A tryptophan on a β-strand, its backbone within reach of a partner, distinguished the site studied on the PID domain of human amyloid beta precursor protein binding family B member 1. The binder was an antibody Fv, with each chain numbered sequentially. All structures and binding outcomes described here were computed rather than measured.

Target sequence: FAVRSLGWVEMTEEELAPGRSSVAVNNCIRQLSYHKNNLHDPMSGGWGEGKDLLLQLEDETLKLVEPQSQALLHAQPIISIRVWGVGRDSGRERDFAYVARDKLTQMLKCHVFRCEAPAKNIATSLHEICSKIMAERRNA

Starting Fv: VH: EVQLVESGAEVKKPGSSVKVSCKASGYSFDLDIIHWVRQAPGQGLEWMGGILVARGKTYYAQKFQGRVTITADESTSTAYMELSSLRSEDTAVYYCARRELNDMSGMDVWGQGTTVTVSS VL: QSALTQPASVSGSLGQSVTISCTGTSSDVGELIYVSWYQQHPGKAPNLMIYETDRYPGVSNRFSGSKSGNTASLTISGLQAEDEADYYCSSLIDLNRAVFGGGTKLTVL

The two are predicted to dock like this:
């Protein structure tokens, strides 16, 4: 998937409570779509705001890859992703987000991306991968 | 806020088919899994199947495999469940219920239920 | 697919506590994905109360869920007359499929 990073927003555990996570993720998407909030990118590892990336779902991992060099910039185990979402406002159907805990800071970060294609394709692929992982664990 | 509104009650003869609709409103429908659950009079809840709307991918309980067809129309935010070869034991209330793709919760929004009566 | 087993009925007096069990095979409860509890009043659609061990938004803190081994439990404390209803447990399979327990009728004495 060809995407552009829009940066990230800090989240709280309360925002990720059952039944509330979709609203919280969409608030993060709105914040970064307007460039008006506390965007912080010192720990992105070179894949921060404005960076063009390939987002790949391989080996049960969400990978952020440099398009020209094919260098791996970030690897996020899909099982460690707390939630993900797609922009629900009109005109945000190309915005994708995922939430994971940063290993270094222990901060919950909502990472937001603008996709070239409809972002629902990434979200549904993640769901299918998670479903397959869980089915394999139940049967193993 | 998501709401699910089902089609009206139906009376059917044995051997016919019924198609129940479930219209969603409140936000993007294609990010949901729509489940179908029925309840015969005085009986418990029985999962029939569901659809991953974004892919059009369906899942059916083994009991209903071959008799149930679940579809969705993203342009109208409407899901459908069709049950064929109706028998008197298919008399039940038919619910649709949604779960978000990234949901860390269960079926949080339910339709009001559609009563289907199968009698000669 | 394996059924989830619930008692057919439980009863308790006003102000007391009751616990409703939900037991299945290791495929349904032991390596659980998302055990849920639903309350259903007569003539109404089910209402999601508990997801795993957490209350769904707006649910009274008198309701609590727990899991141990292949058994999930719903506990209702401080019983009130409006708690008289049917209660169902459910488990998800591979995030796409679900199963329901047979249901438990709660009578408040």
């Amino acid at each position: 998937f060809a995407v552009r990073s829009l940066g990230w927003v800090e989240m709280t555990e309360e925002e990720l409570a059952p039944g509330r996570s979709s609203v919280a993720v969409n608030n993060c998407i709105r914040q970064l779509s307007y460039h008006k909030n506390n965007l912080h990118d010192p720990m992105s590892g070179g894949w921060g705001e404005g960076k063009d990336l390939l987002l790949q779902l391989e080996d049960e991992t969400l990978k952020l890859v440099e398009p020209q060099s094919q260098a791996l910039l970030h690897a996020q185990p899909i099982i460690s992703i707390r939630v993900w979402g797609v922009g629900r406002d009109s005109g945000r159907e190309r915005d994708f987000a995922y939430v994971a805990r940063d290993k270094l800071t222990q901060m919950l970060k909502c990472h937001v991306f603008r996709c070239e294609a409809p972002a629902k394709n990434i979200a549904t692929s993640l769901h299918e991968i998670c479903s397959k992982i869980m089915a394999e664990r139940r049967n193993a | 806020e998501v709401q699910l509104v089902e089609s009206g009650a139906e009376v059917k003869k044995p051997g016919s088919s019924v198609k129940v609709s479930c219209k969603a409103s409140g936000y993007s429908f294609d990010l949901d899994i729509i489940h179908w659950v029925r309840q015969a009079p005085g009986q418990g809840l029985e999962w029939m199947g569901g659809i991953l709307v974004a892919r059009g991918k369906t899942y059916y309980a083994q009991k209903f495999q071959g008799r149930v067809t679940i579809t969705a129309d993203e342009s109208t935010s409407t899901a459908y469940m069709e049950l064929s070869s109706l028998r008197s034991e298919d008399t039940a209330v038919y619910y649709c219920a949604r779960r978000e793709l990234n949901d860390m919760s269960g079926m949080d929004v339910w339709g009001q239920g559609t009563t289907v009566t199968v009698s000669s | 697919q394996s059924a989830l087993t619930q008692p057919a009925s439980v009863s308790g007096s006003l102000g007391q506590s009751v616990t409703i069990s939900c037991t299945g095979t290791s495929s349904d409860v032991g390596e659980l994905i998302y055990v849920s509890w639903y309350q259903q009043h007569p003539g109404k659609a089910p209402n999601l109360m508990i997801y795993e061990t957490d209350r769904y938004p707006g649910v009274s803190n008198r309701f609590s869920g727990s899991k141990s081994g292949n058994t999930a439990s719903l506990t209702i404390s401080g019983l009130q007359a409006e708690d008289e209803a049917d209660y169902y447990c459910s488990s998800l399979i591979d995030l796409n499929r679900a199963v329901f327990g047979g249901g438990t009728k709660l009578t408040v004495l």

In the starting model, heavy-chain Asn102 hydrogen-bonded to the backbone of that tryptophan, target Trp84. Along a target helix, heavy-chain Asp30 and Glu74 paired with Lys120, heavy-chain Arg55 paired with Glu128, and light-chain Leu95 lay against His127, Cys130, Ser131 and Met134. Each candidate was built on, and compared with, the best design so far, called the template.

Heavy-chain Ser28Glu + Arg55Leu + Glu100Thr with light-chain Asn96Tyr was predicted to bind far worse. The replaced residues had supplied salt bridges to target Glu128 and Arg88 and hydrogen bonds to target Ser22, Ser125, His127 and Ser131. Losing this polar network was a plausible cause, but the complex could not be modelled reliably, and no single mutation could be blamed.

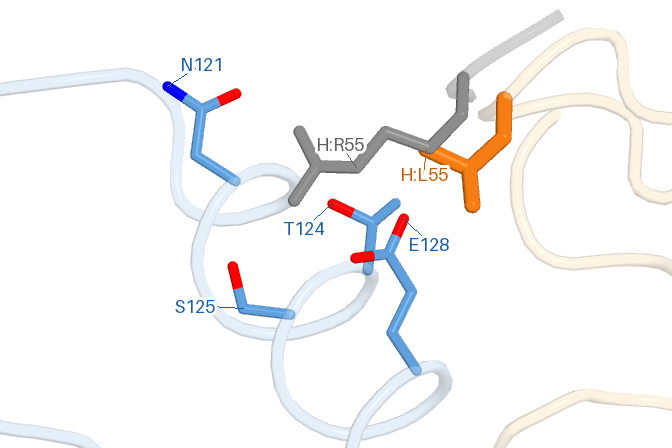
Heavy-chain Arg55Leu, with the old side chain in gray, the new one in orange, and target Asn121, Thr124, Ser125 and Glu128 in blue. In every panel, a dashed line is a polar contact in that particular model; the text goes by what most predictions agree on, which may be fewer bonds.

Heavy-chain Leu101Ile was predicted to strengthen binding slightly and entered the template. Both isomers rested against target Thr124 and His127 from CDR-H3, so the contacts did not explain the small gain.

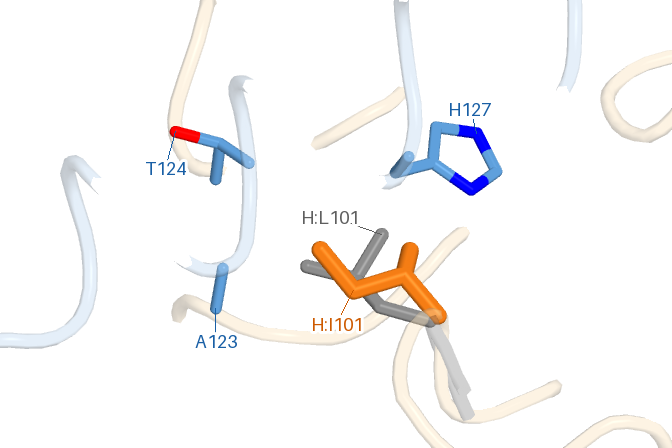
Heavy-chain Leu101Ile beside target Ala123, Thr124 and His127.

Combining heavy-chain Asp30Gln + Leu52Thr + Glu100Asp with light-chain Asp28Ser was predicted to impair binding severely. The heavy-chain mutations neutralized a partner of target Lys120, shrank a hydrophobic neighbour of target His127 and shortened the acid that reached target Ser22 and Arg88. The light-chain aspartate had only grazed target Arg138. No dependable structure emerged, leaving their separate effects unknown.

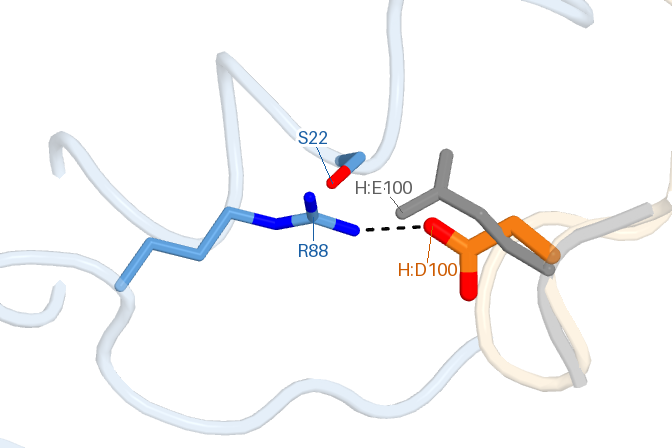
Heavy-chain Glu100Asp with target Ser22 and Arg88.

Heavy-chain Asn102Gln left predicted binding essentially unchanged and was not kept. The longer amide still touched target Gly85 but hydrogen-bonded to the backbone of target Val86 instead of Trp84, apparently an even exchange.

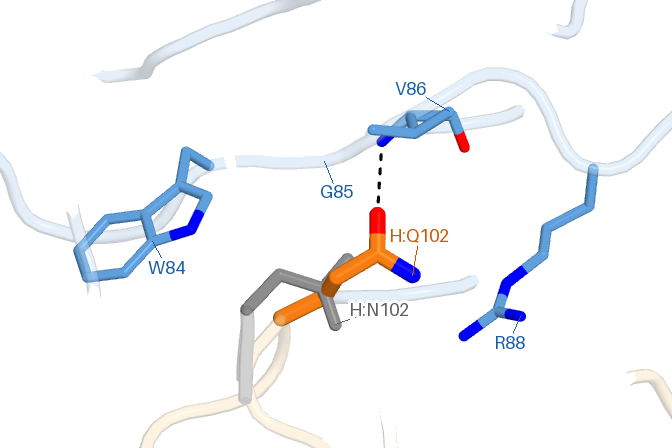
Heavy-chain Asn102Gln alongside target Trp84, Gly85 and Val86.

The candidate carrying heavy-chain Ala54Leu was predicted to bind worse. In CDR-H2, leucine retained alanine's contact with target Thr124 and extended to Lys120, which lost its salt bridge to heavy-chain Asp30 and its contact with heavy-chain Leu31. The added bulk may have displaced better partners of that lysine.

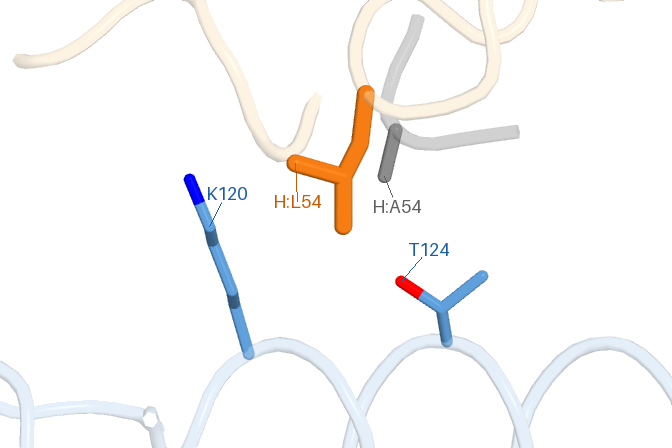
Heavy-chain Ala54Leu near target Lys120 and Thr124.

With heavy-chain Ala54Thr, the Fv was predicted to bind about as well as the template, which kept its alanine. A hydrogen bond replaced the packing against target Thr124, while heavy-chain Arg55 lost its bond to target Ser125. The position seemed to accept a small side chain, polar or not.

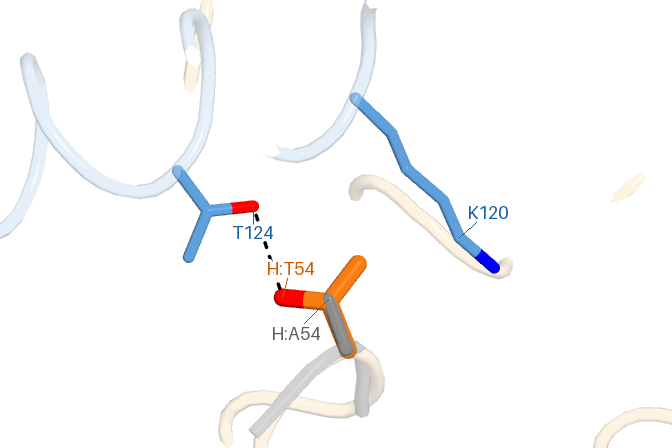
Heavy-chain Ala54Thr near target Lys120 and Thr124.

Heavy-chain Leu31Trp + Ile33His with light-chain Val29Glu + Ile33Tyr was predicted to diminish binding greatly. The new rings all found partners: tryptophan spread over target Gly85, Val86, Arg88 and Ala123, where leucine had touched Val86 and Lys120, histidine bonded to target His127, and tyrosine reached target Met134. However, heavy-chain Asn102 lost its hold on target Trp84 and Gly85. The larger residues may together have pushed CDR-H3 off the strand.

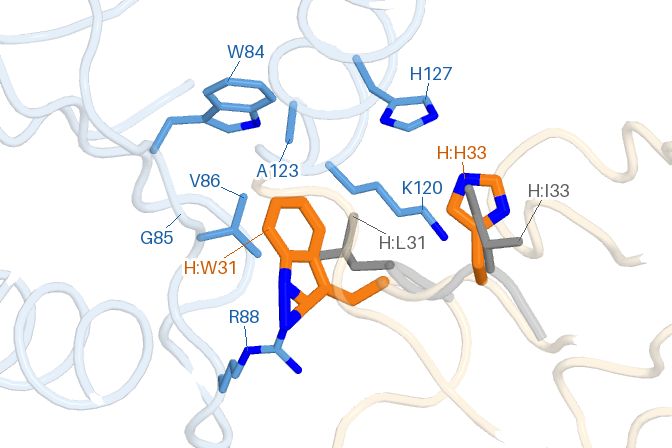
Heavy-chain Leu31Trp + Ile33His among target Trp84, Val86, Arg88 and His127.

Light-chain Pro57His made little difference to predicted binding and was set aside. Histidine preserved the CDR-L2 contact with target Gly19, touched Arg20 and formed a main-chain hydrogen bond with Pro18. Extra contact with this target loop seemed to offer little.

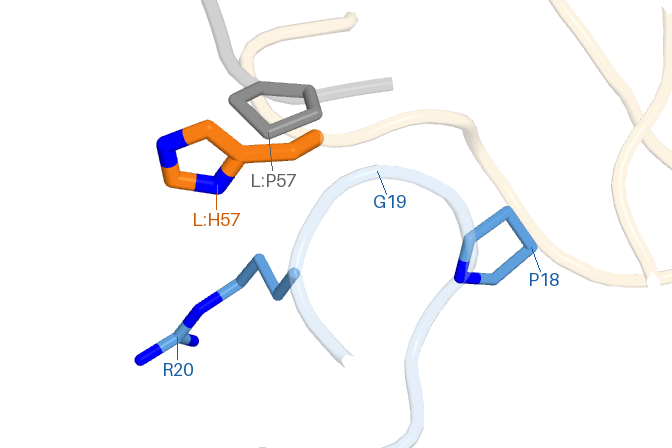
Light-chain Pro57His beside target Pro18, Gly19 and Arg20.

Heavy-chain Arg55Tyr was predicted to weaken binding sharply. Tyrosine still lay against target Thr124 and Glu128, but a hydrogen bond replaced the salt bridge to Glu128, and the bond to Ser125 disappeared. Heavy-chain Lys57 took up the pairing with the glutamate, while heavy-chain Asp30 and Leu31 lost contact with target Lys120. Arginine's combination of charge, reach and hydrogen-bond donors therefore appeared hard to replace, even with another cation nearby.

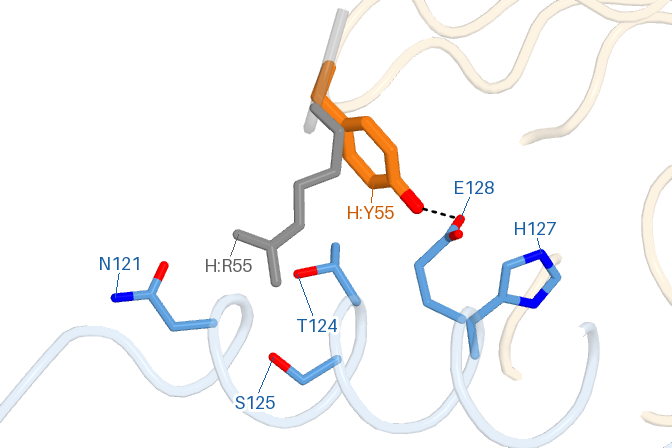
Heavy-chain Arg55Tyr facing target Thr124, Ser125 and Glu128.

Heavy-chain Asn102Gly was predicted to improve binding and was carried forward. Glycine gave up asparagine's packing against target Trp84 and Gly85 and used its own backbone to hydrogen-bond with that of Trp84. Neighbouring heavy-chain Ile101 also reached target Ala123. Removing the side chain probably let the loop settle closer to the strand.

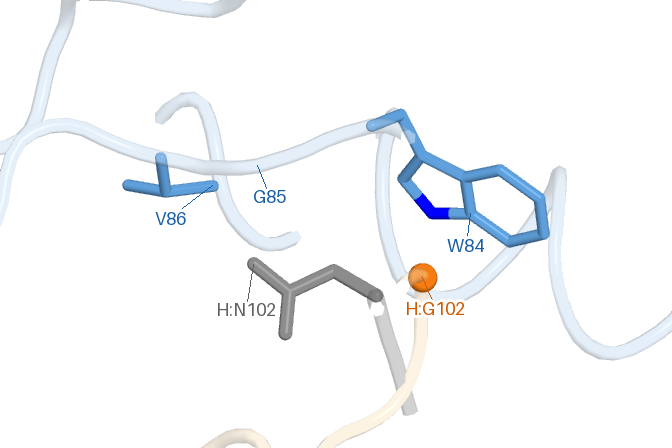
Heavy-chain Asn102Gly alongside target Trp84, Gly85 and Val86.

A candidate joining heavy-chain Ser28Glu + Arg55Gln + Gly102Met to light-chain Ile93Leu was predicted to bind worse. Glutamate gained a salt bridge to target Arg88, and leucine a backbone bond to target Arg138. Glutamine, however, did not engage target Glu128, and methionine covered the strand without the main-chain bond to target Trp84. Either loss could have contributed.

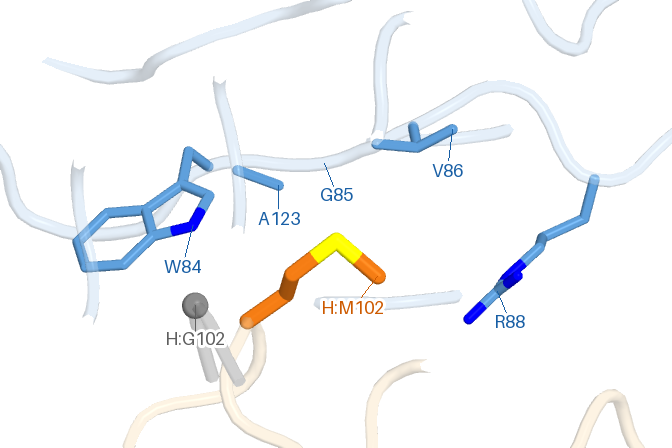
Heavy-chain Gly102Met with target Trp84, Gly85 and Val86.

Predicted binding held steady with heavy-chain Glu100Pro, and the template stood. Proline surrendered the hydrogen bond to target Ser22 and the salt bridge to Arg88, while heavy-chain Tyr27 gained contacts with target Asp89 and Ser90. Either these compensated, or the glutamate mattered less than its contacts suggested.

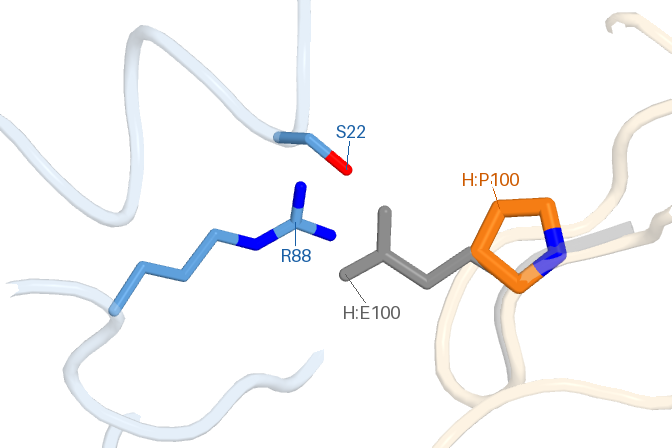
Heavy-chain Glu100Pro with target Ser22 and Arg88.

Heavy-chain Asp103Glu was predicted to neither strengthen nor weaken binding appreciably, so the template was unchanged. The longer acid kept the hydrogen bond to target Ser21 and reached the backbone of Ser22. Elsewhere, heavy-chain Glu74 lost its salt bridge to target Lys120, possibly offsetting the gain.

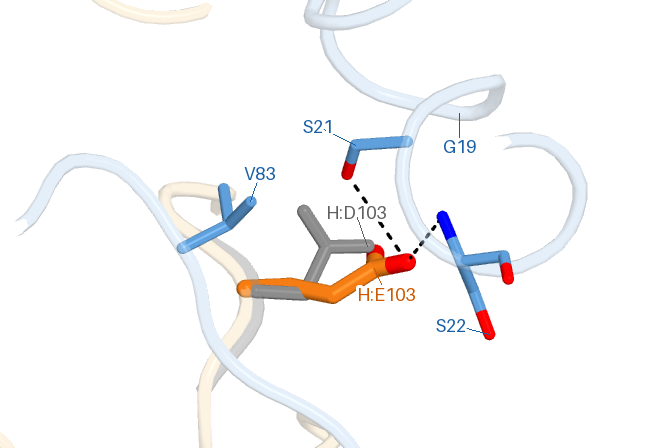
Heavy-chain Asp103Glu near target Gly19, Ser21, Ser22 and Val83.

Together, heavy-chain Asp32Tyr + Ile33Val + Asp103Glu and light-chain Leu92Glu were predicted to boost binding slightly, and this candidate became the template. Heavy-chain Tyr32 hydrogen-bonded to target Arg88, and the backbone of light-chain Glu92 to target Arg138, both from previously unengaged positions. Heavy-chain Glu103 again reached target Ser22, whereas the smaller valine largely withdrew from target His127. The gain could not be assigned to any one mutation.

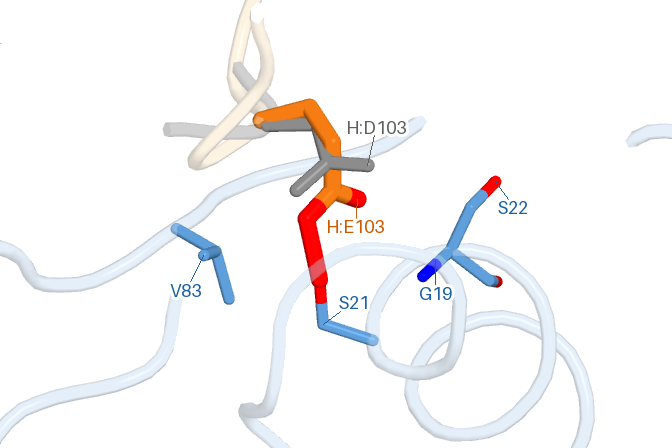
Heavy-chain Asp103Glu beside target Ser21 and Ser22.

Heavy-chain Gly102Val was predicted to impair binding. Valine leaned on target Trp84 and Gly85 but lost the main-chain hydrogen bond, and heavy-chain Tyr32 and Glu100 lost their bonds to target Arg88 and Ser22, respectively. A branched side chain probably obstructed the close approach that glycine allowed.

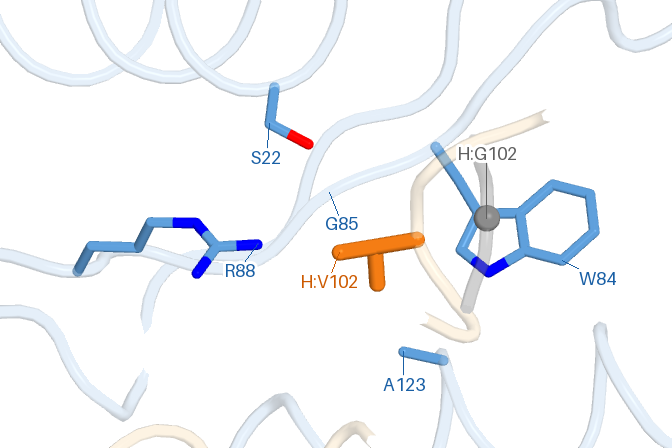
Heavy-chain Gly102Val among target Ser22, Trp84, Gly85 and Arg88.

The reversion heavy-chain Ile101Leu was predicted to bind about equally well, and isoleucine stayed. Leucine held target Thr124 and His127 but not Ala123. Any preference between the isomers thus seemed small and dependent on their surroundings.

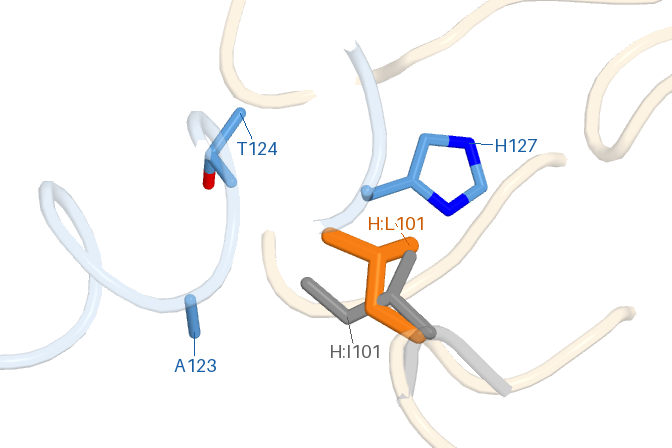
Heavy-chain Ile101Leu beside target Ala123, Thr124 and His127.

Light-chain Asp54Lys had no appreciable effect on predicted binding and was not adopted. Both residues touched target Pro18, suggesting that this contact with an uncharged ring was indifferent to charge.

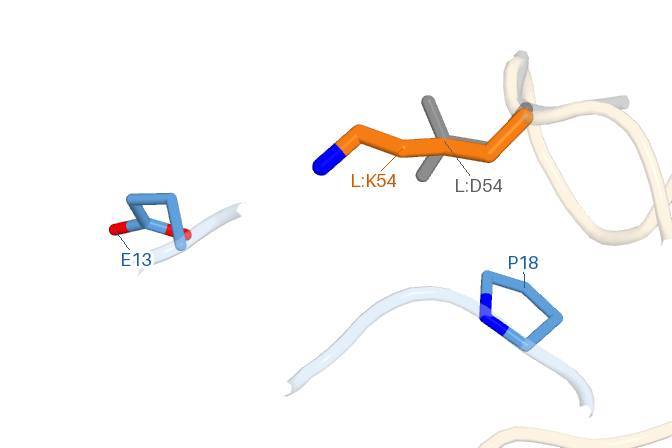
Light-chain Asp54Lys with target Glu13 and Pro18.

The best design overall carried heavy-chain Asp32Tyr + Ile33Val + Leu101Ile + Asn102Gly + Asp103Glu and light-chain Leu92Glu. It was predicted to bind far better than the starting Fv, and its interface was modelled with confidence.

Final Fv: VH: EVQLVESGAEVKKPGSSVKVSCKASGYSFDLYVIHWVRQAPGQGLEWMGGILVARGKTYYAQKFQGRVTITADESTSTAYMELSSLRSEDTAVYYCARREIGEMSGMDVWGQGTTVTVSS VL: QSALTQPASVSGSLGQSVTISCTGTSSDVGELIYVSWYQQHPGKAPNLMIYETDRYPGVSNRFSGSKSGNTASLTISGLQAEDEADYYCSSEIDLNRAVFGGGTKLTVL

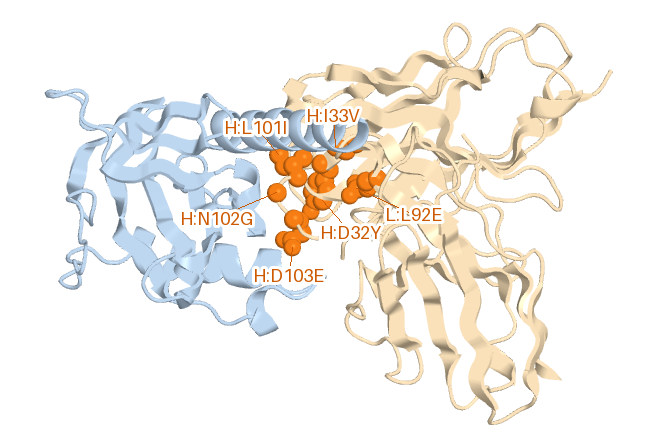
The final complex, with the target in pale blue, the binder in pale orange and the side chains that differ from the start as orange spheres.

Taken together, the predictions favored glycine at heavy-chain 102, bonded backbone to backbone with target Trp84, and arginine at heavy-chain 55, paired with target Glu128. They also favored a small residue at heavy-chain 54 against target Thr124, and accepted isoleucine or leucine at heavy-chain 101 against target Thr124 and His127. The best model retained heavy-chain Asp30 at target Lys120, hydrophobic light-chain Ile33, Tyr34 and Leu95 around target Met134, and the amide of light-chain Asn96 at target His127 and Ser131, although none of these was tested alone. Heavy-chain 100 and 103 and light-chain 54 and 57 tolerated the single mutations tried. The predictions argued against bulk at heavy-chain 54, hydrophobic side chains at heavy-chain 102, loss of the arginine at heavy-chain 55, and added packing that cost CDR-H3 its hydrogen bonding to the target strand.